Biochemist: The target is a VapC family toxin from a Deinococcus type II toxin-antitoxin system.

Target sequence: MIIALDTNILVDLWAATPQGQLNSSALSRLAASGHGFVVCGVVYAELHAVPTITKVALDQALLQMLISVDSSSTLKMWEETGRVHALICQRRRSAGAVSNRRPLADHLIGAHALCRTDALLTHNARDFSDFTTLNIICI

Starting minibinder: SAEEHRKALIKSALKLALVKRGVKSEEDKEKFIKMVMKEAFGLTEEETEKLTNEIMEELRKAKQ

A model of the two together, with the target as the first chain:
């Protein structure tokens, strides 16, 4: 399979936390099973905000981990992003318009994983539940 | 700290690279790790030796 990585999979890995150890084990097991890894353009952009990271260090880490960057976007990805965005806006109106931040970035990550990959690896399966046919590997 | 994050980034990248490339022997693992630390991440000889020892010890513990 080609597995899209959510941003926090790599962030927690590089923060040297207990969650990072679990992520390291999961990535190693998936790699040993012959699976490939990809990050979409949104995830790549978000990874630049990791404390103290440089473009050089980020690109070298991704290269050595054999994680490709897929910055491609298609009309189908934007359509899926919009569909999920509309569902969330509708739920907010039905709940009395309670103001919550709507992270469009998560919609793009989910749409990319659905349209261009075989699965999404994430800590937060609930954040992607509106992508009902998306194969979610939650860890 | 900034140094802890940098070490964690380098360690995680090299551990996964060893798995993906199928490096088996301890000697080959050390050789690969040291080469990438110096050439890709620009670590000094002293930094390379210290961090390599940390990685190899962590890999041995994971086998237990």
């Amino acid at each position: 399979m080609i597995i899209a990585l959510d941003t926090n999979i790599l962030v927690d890995l590089w923060a040297a936390t207990p969650q990072g150890q679990l992520n390291s084990s999961a990535l190693s097991r998936l790699a040993a099973s012959g699976h490939g890894f990809v990050v979409c353009g949104v995830v790549y952009a978000e990874l630049h905000a990791v404390p103290t990271i440089t473009k050089v260090a980020l690109d070298q880490a991704l290269l050595q981990m054999l994680i490709s960057v897929d910055s491609s976007s298609t009309l189908k990805m934007w359509e899926e992003t919009g569909r999920v965005h509309a569902l969330i806006c509708q739920r907010r109106r039905s709940a009395g318009a309670v103001s919550n931040r709507r992270p469009l970035a998560d919609h793009l990550i989910g749409a990319h994983a659905l349209c261009r990959t075989d699965a999404l690896l994430t800590h937060n399966a609930r954040d992607f539940s509106d992508f009902t046919t998306l194969n979610i590997i939650c860890i | 700290s900034a140094e802890e994050h940098r070490k964690a980034l380098i360690k995680s990248a090299l551990k996964l690279a060893l798995v993906k490339r199928g490096v088996k022997s301890e000697e080959d693992k050390e050789k690969f790790i040291k080469m990438v630390m110096k050439e890709a991440f620009g670590l000094t000889e002293e930094e390379t030796e210290k961090l390599t020892n940390e990685i190899m010890e962590e890999l041995r513990k994971a086998k237990q």

Structural biologist: All the structures and binding effects here are computed predictions, not measurements.

Biochemist: What is the expected affinity change with H5E, L9M and A17G in the binder?

Structural biologist: An increase, making this the running best. The starting design has no reliable placement, but now helix 1 docks. Glu5 meets target Ala15 and hydrogen-bonds to target Thr52, Met9 nestles against target Trp14, Ile53, Ala57 and Ala61, and Gly17 grazes target Gln64. Flexible methionine plausibly suits that hydrophobic patch, though the three changes share the credit.

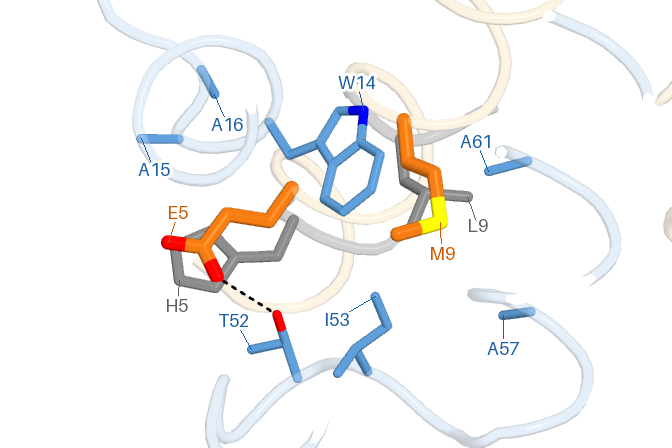
L9M and H5E near target Trp14, Thr52 and Ile53, with old side chains gray, new ones orange and target residues blue. The close-ups each come from a single predicted structure, whose polar contacts are dashed; the text counts only contacts that most of the models share.

Biochemist: How does R21K change binding?

Structural biologist: It sharply erodes predicted binding. Binder Arg21 hydrogen-bonds to the backbone of target Gln64 and rests against target Leu66; with lysine, no convincing complex forms. The shorter side chain may struggle to reach that backbone.

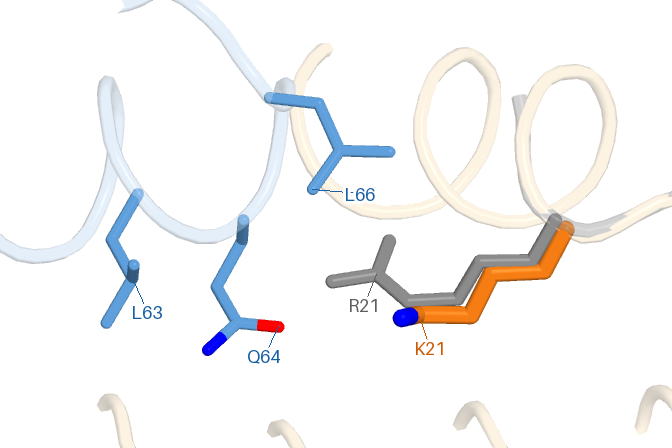
R21K beside target Leu63, Gln64 and Leu66.

Biochemist: If we make K20W, R21Q and F41I, do we lose affinity?

Structural biologist: Yes, predicted affinity falls steeply. In the running best, Lys20 touches target Ala31, Phe37 and Leu66 and bonds to the target's His35 backbone, while binder Phe41 covers target Gln60 and Ala61. Replacing both along with Arg21 leaves no dependable docking, and I can't apportion the blame.

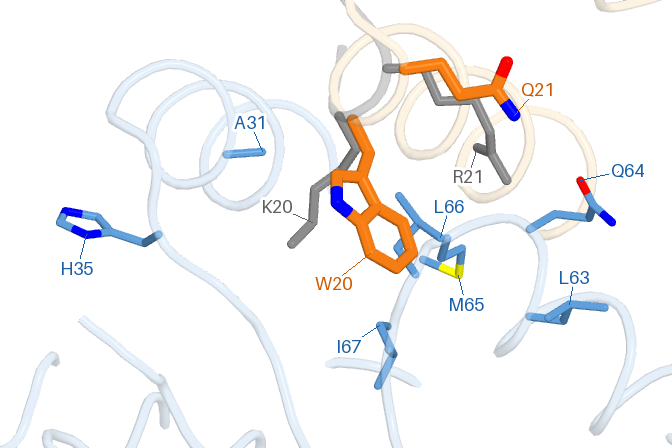
K20W and R21Q laid onto the earlier pose, near target Ala31, His35, Gln64 and Leu66.

Biochemist: How would you evaluate the effect of V36T on affinity?

Structural biologist: No discernible effect is predicted, so Val36 stays. Both side chains lean from helix 2 onto target Gln64, probably because threonine has much the same branched shape as valine.

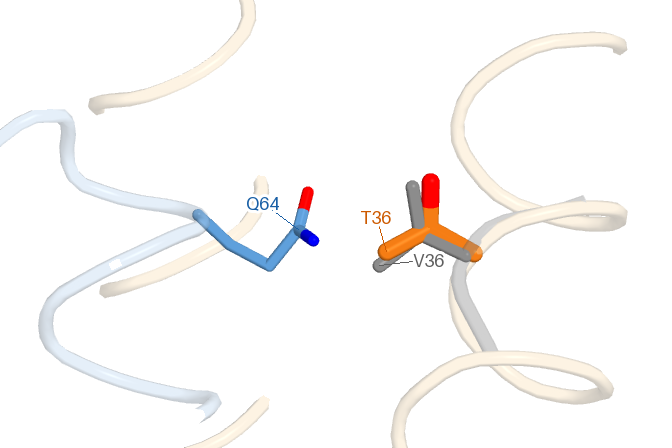
V36T beside target Gln64.

Biochemist: Is it true that V19I with R21K would leave binding unaffected?

Structural biologist: No, modelled binding drops. Binder Val19 touches target Ala31 and Ala32, and the larger isoleucine also reaches Ser28. But Lys21 loses arginine's bond to target Gln64 and only brushes Leu66. The binder does dock this time, yet that loss seems to outweigh the added contact.

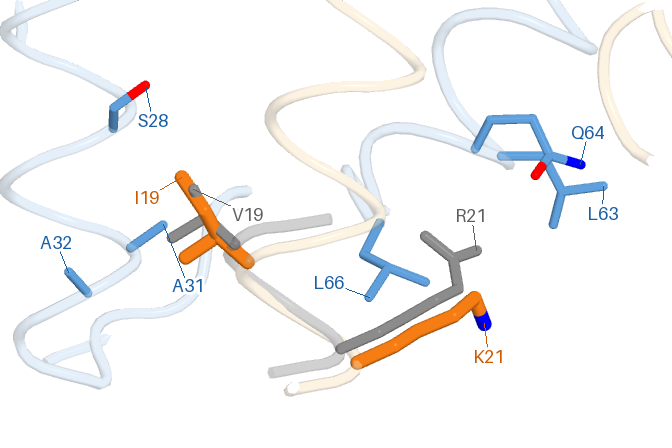
V19I and R21K near target Ser28, Ala31, Ala32, Gln64 and Leu66.

Biochemist: Tighter or looser binding after I55V?

Structural biologist: Tighter, by prediction, and Val55 joins the running best. Neither residue at this helix 3 position keeps any lasting contact with the target, so the contacts don't explain the gain.

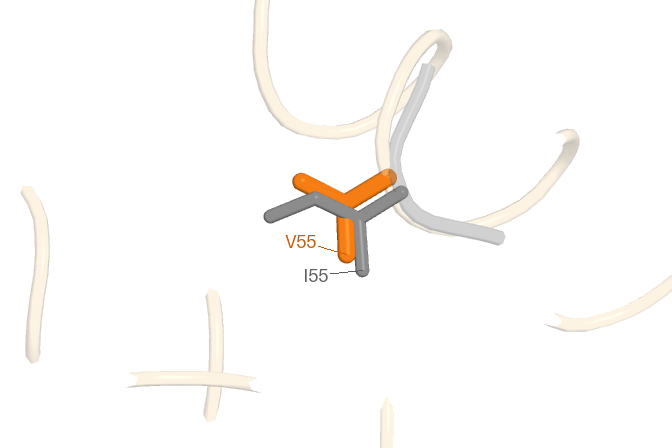
I55V, with no target residue close enough to draw.

Biochemist: What affinity change should we expect from F32P?

Structural biologist: A large predicted decrease. Phe32, in binder helix 2, only skims target Gln64, yet the variant has no settled binding mode. Proline lacks the backbone hydrogen-bond donor a helix uses, so I suspect a disturbed fold.

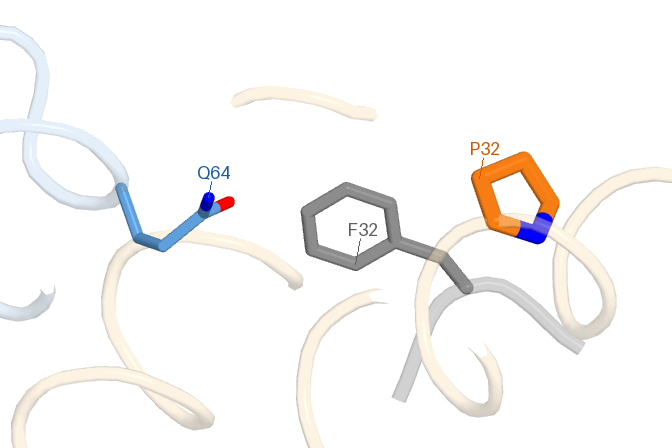
F32P laid onto the earlier pose, near target Gln64.

Biochemist: Briefly, what do A2S, M9I and G17A do to binding?

Structural biologist: They severely weaken it in the prediction, and the docking becomes uncertain. Binder Ala2 and Gly17 lightly touch target Thr52 and Gln64 respectively, while Met9 fills the patch by target Trp14. Branched isoleucine might fit poorly there, or a methyl at 17 might crowd the interface; neither is tested alone.

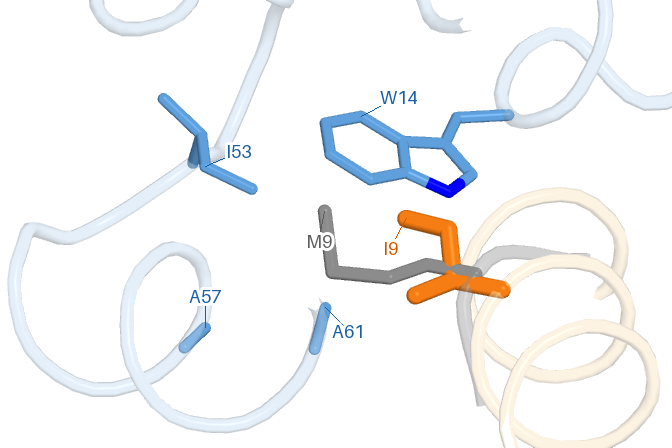
M9I near target Trp14, Ile53, Ala57 and Ala61.

Biochemist: Does K20R cost us affinity?

Structural biologist: No, we gain a great deal of predicted affinity, and this becomes the running best. Lysine bonds to the backbone of target His35. Arginine instead bonds to the backbones of target Met65 and Leu66, while lying against Ala31, Phe37 and Leu66. Its guanidinium group offers several hydrogen-bond donors, which probably suits neighbouring backbone carbonyls.

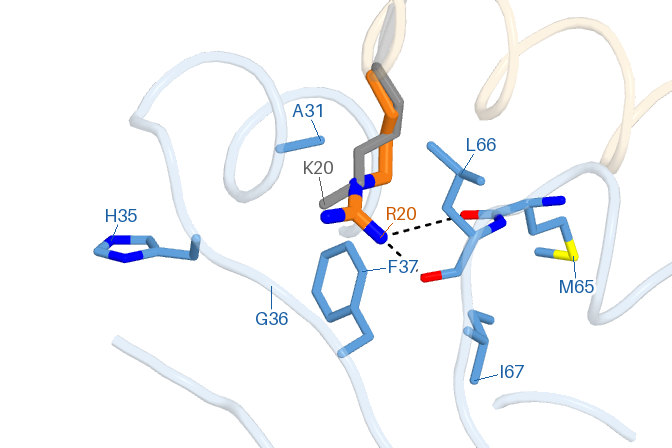
K20R among target Ala31, His35, Phe37, Met65 and Leu66.

Biochemist: How do you assess L14A together with M37A?

Structural biologist: Computed affinity increases, and both changes carry forward. Neither position holds a persistent target contact, before or after. Elsewhere, binder Phe41 gains target Ala57, while binder Ala13 and Ala40 lose target Ala61 and Gln60 respectively. Smaller side chains may let helices 1 and 2 settle differently, but the cause is unclear.

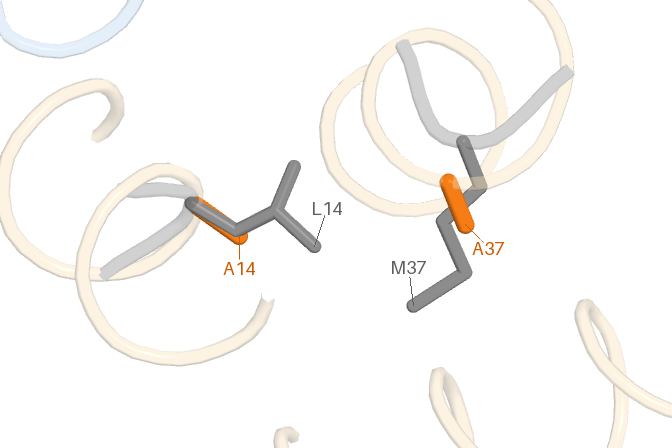
L14A and M37A, with no target residue close enough to draw.

Biochemist: Would S12L and F32Y leave binding unaffected?

Structural biologist: No, predicted binding would plunge, with no trustworthy placement left. Binder Ser12 touches target Leu13 and hydrogen-bonds to Trp14. Leucine adds bulk and removes the hydroxyl, making it the likelier culprit, though tyrosine at the peripheral position 32 may contribute.

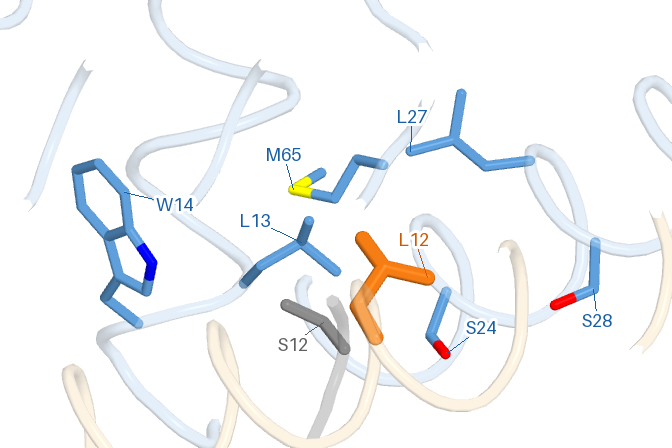
S12L near target Leu13, Trp14, Leu27 and Met65.

Biochemist: Tighter or looser with K15Q and A40L?

Structural biologist: Much looser, as modelled. Binder Gln15 hydrogen-bonds to target Ser24, which lysine hardly reaches. Binder Leu40 keeps alanine's contact with target Gln64 and adds Gln60, and binder Arg21 gains packing against Gln64. These contacts don't account for the decline, a reminder that a busier interface needn't be better.

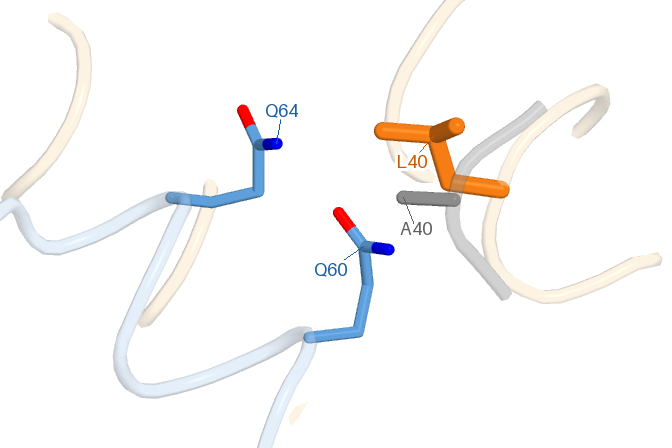
A40L beside target Gln60 and Gln64.

Biochemist: What is the expected affinity change for A13K?

Structural biologist: A large decrease is expected. Binder Ala13 sits against target Met65, and with lysine the binder finds no clear seat. A long, charged side chain probably cannot fit that close, nonpolar contact.

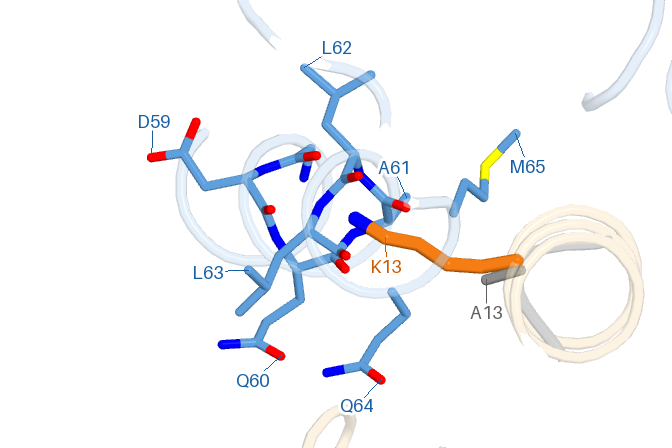
A13K laid onto the earlier pose, near target Ala61, Gln64 and Met65.

Biochemist: In short, how do E5P and M9L change binding?

Structural biologist: They erode predicted binding. Pro5 gives up glutamate's contact with target Ala15 and its bond to Thr52, merely brushing Trp14. Leu9 retains target Trp14, Ile53 and Ala61 but misses Ala57. Either loss could matter, even though binder Ala40 regains target Gln60.

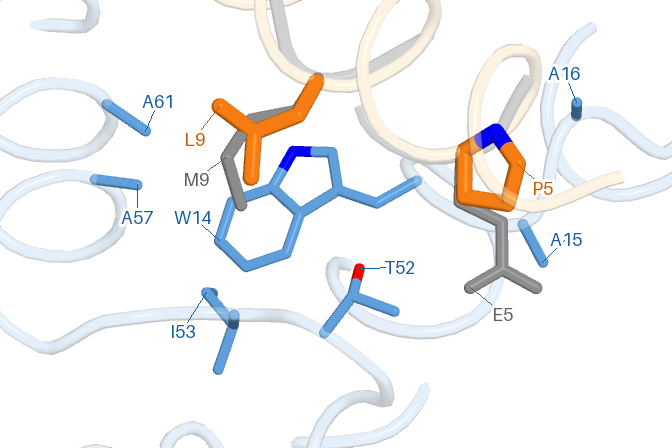
M9L and E5P near target Trp14, Ala15, Thr52 and Ala57.

Biochemist: If we make G17S, R20F and V36Q, does affinity fall?

Structural biologist: Yes, computed affinity falls heavily, and no credible complex emerges. Phenylalanine cannot reproduce Arg20's bonds to the target backbone. Serine also adds bulk where Gly17 skims target Gln64 and Met65, and glutamine lengthens binder residue 36 beside that same Gln64. Any of them could contribute.

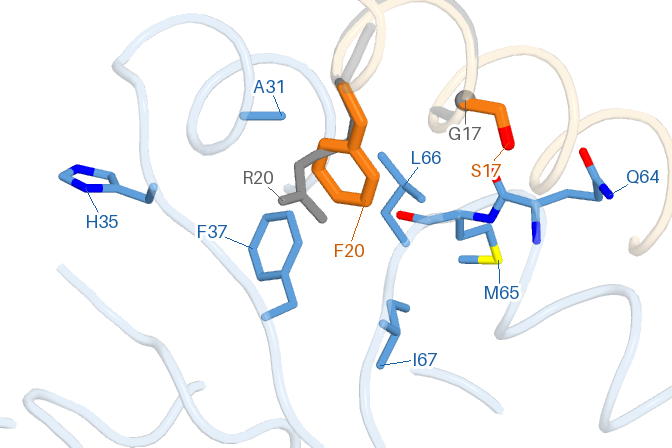
R20F and G17S laid onto the earlier pose, near target Phe37, Gln64, Met65 and Leu66.

Biochemist: What is your evaluation of A40W?

Structural biologist: Predicted affinity decreases greatly. Binder Ala40 lies against target Gln64, and tryptophan leaves the binding mode unresolved. Together with the Leu40 variant, this suggests that bulk is unwelcome here.

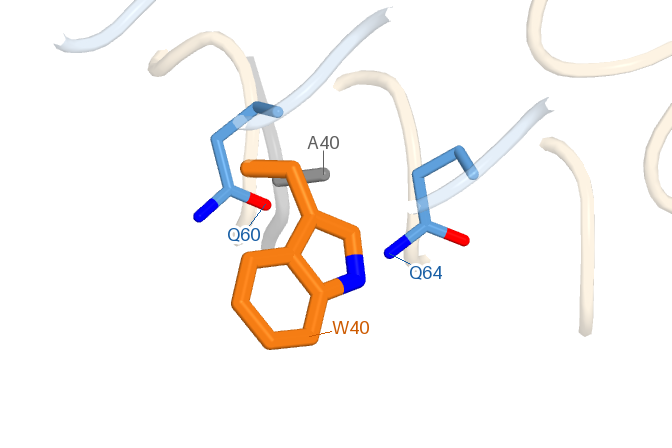
A40W beside target Gln60 and Gln64.

Biochemist: Is binding unaffected by L16N?

Structural biologist: No, it is predicted to drop sharply. Binder Leu16 sits among target Leu27, Phe37 and Met65, and the variant no longer docks reliably. Asparagine is similar in size but polar, so burying it there would probably strip away water without supplying hydrogen-bond partners.

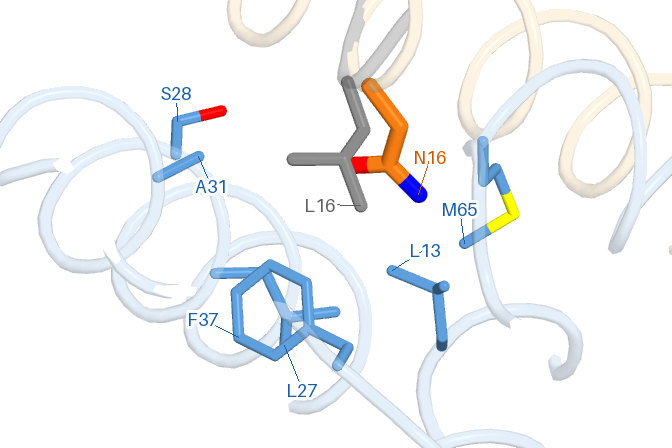
L16N laid onto the earlier pose, near target Leu27, Phe37 and Met65.

Biochemist: Tighter or looser after K15S and L16H?

Structural biologist: Far looser in the prediction, with no well-defined complex. Binder Lys15 makes only glancing contact with target Ser24, so I suspect the polar histidine in Leu16's hydrophobic site. That agrees with L16N, although Ser15 could play a part.

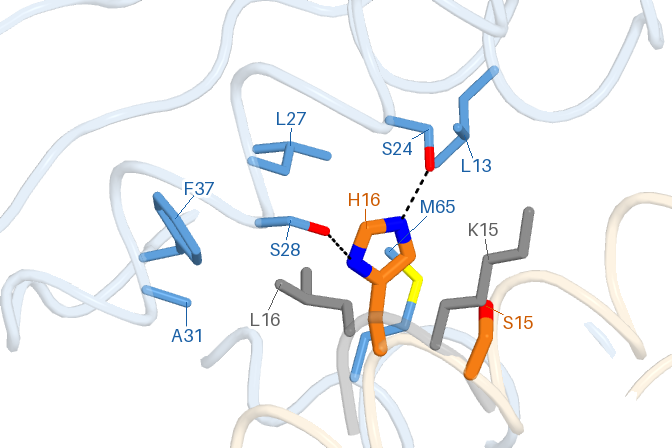
L16H and K15S near target Ser24, Leu27, Phe37 and Met65.

Biochemist: Which design is best overall?

Structural biologist: The one carrying H5E, L9M, L14A, A17G, K20R, M37A and I55V. It is predicted to bind far better than the start, with a confidently modelled interface.

Final sequence: SAEEERKAMIKSAAKLGLVRRGVKSEEDKEKFIKMVAKEAFGLTEEETEKLTNEVMEELRKAKQ

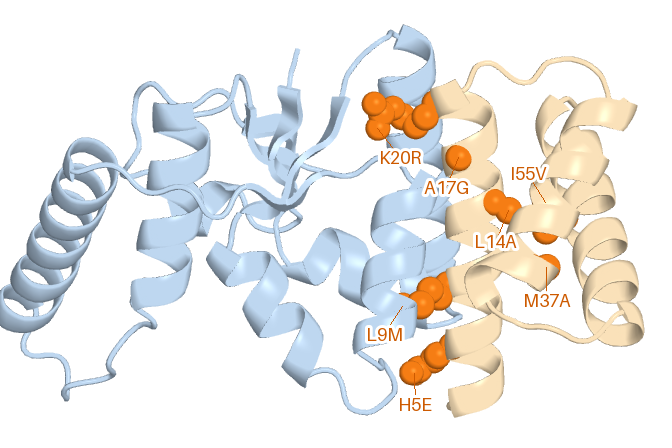
The whole final complex, with the target pale blue, the binder pale orange and side chains that differ from the start as orange spheres.

Biochemist: So what does this target want from a binder?

Structural biologist: The predictions favor a first helix that combines hydrophobic packing with well-placed hydrogen bonds. Met9 covers the patch around target Trp14 and Ile53, and Leu16 meets target Leu27, Phe37 and Met65. Binder Glu5 and Ser12 bond to target Thr52 and Trp14 respectively. At binder positions 20 and 21, arginine is favored over lysine and bonds to the target backbone from Gln64 to Leu66. From helix 2, Phe41 covers target Ala57, Gln60 and Ala61, while valine or threonine at 36 rests against target Gln64.

They also favor small binder residues at close approaches: alanine at 13 and 40, and perhaps glycine at 17, which is never changed alone. Trimming positions 14 and 37 together, and 55, appears helpful despite their lack of steady target contacts. They disfavor polar residues at 16, bulk at 13 or 40, proline at 32, and probably the loss of the small hydroxyl side chain at 12.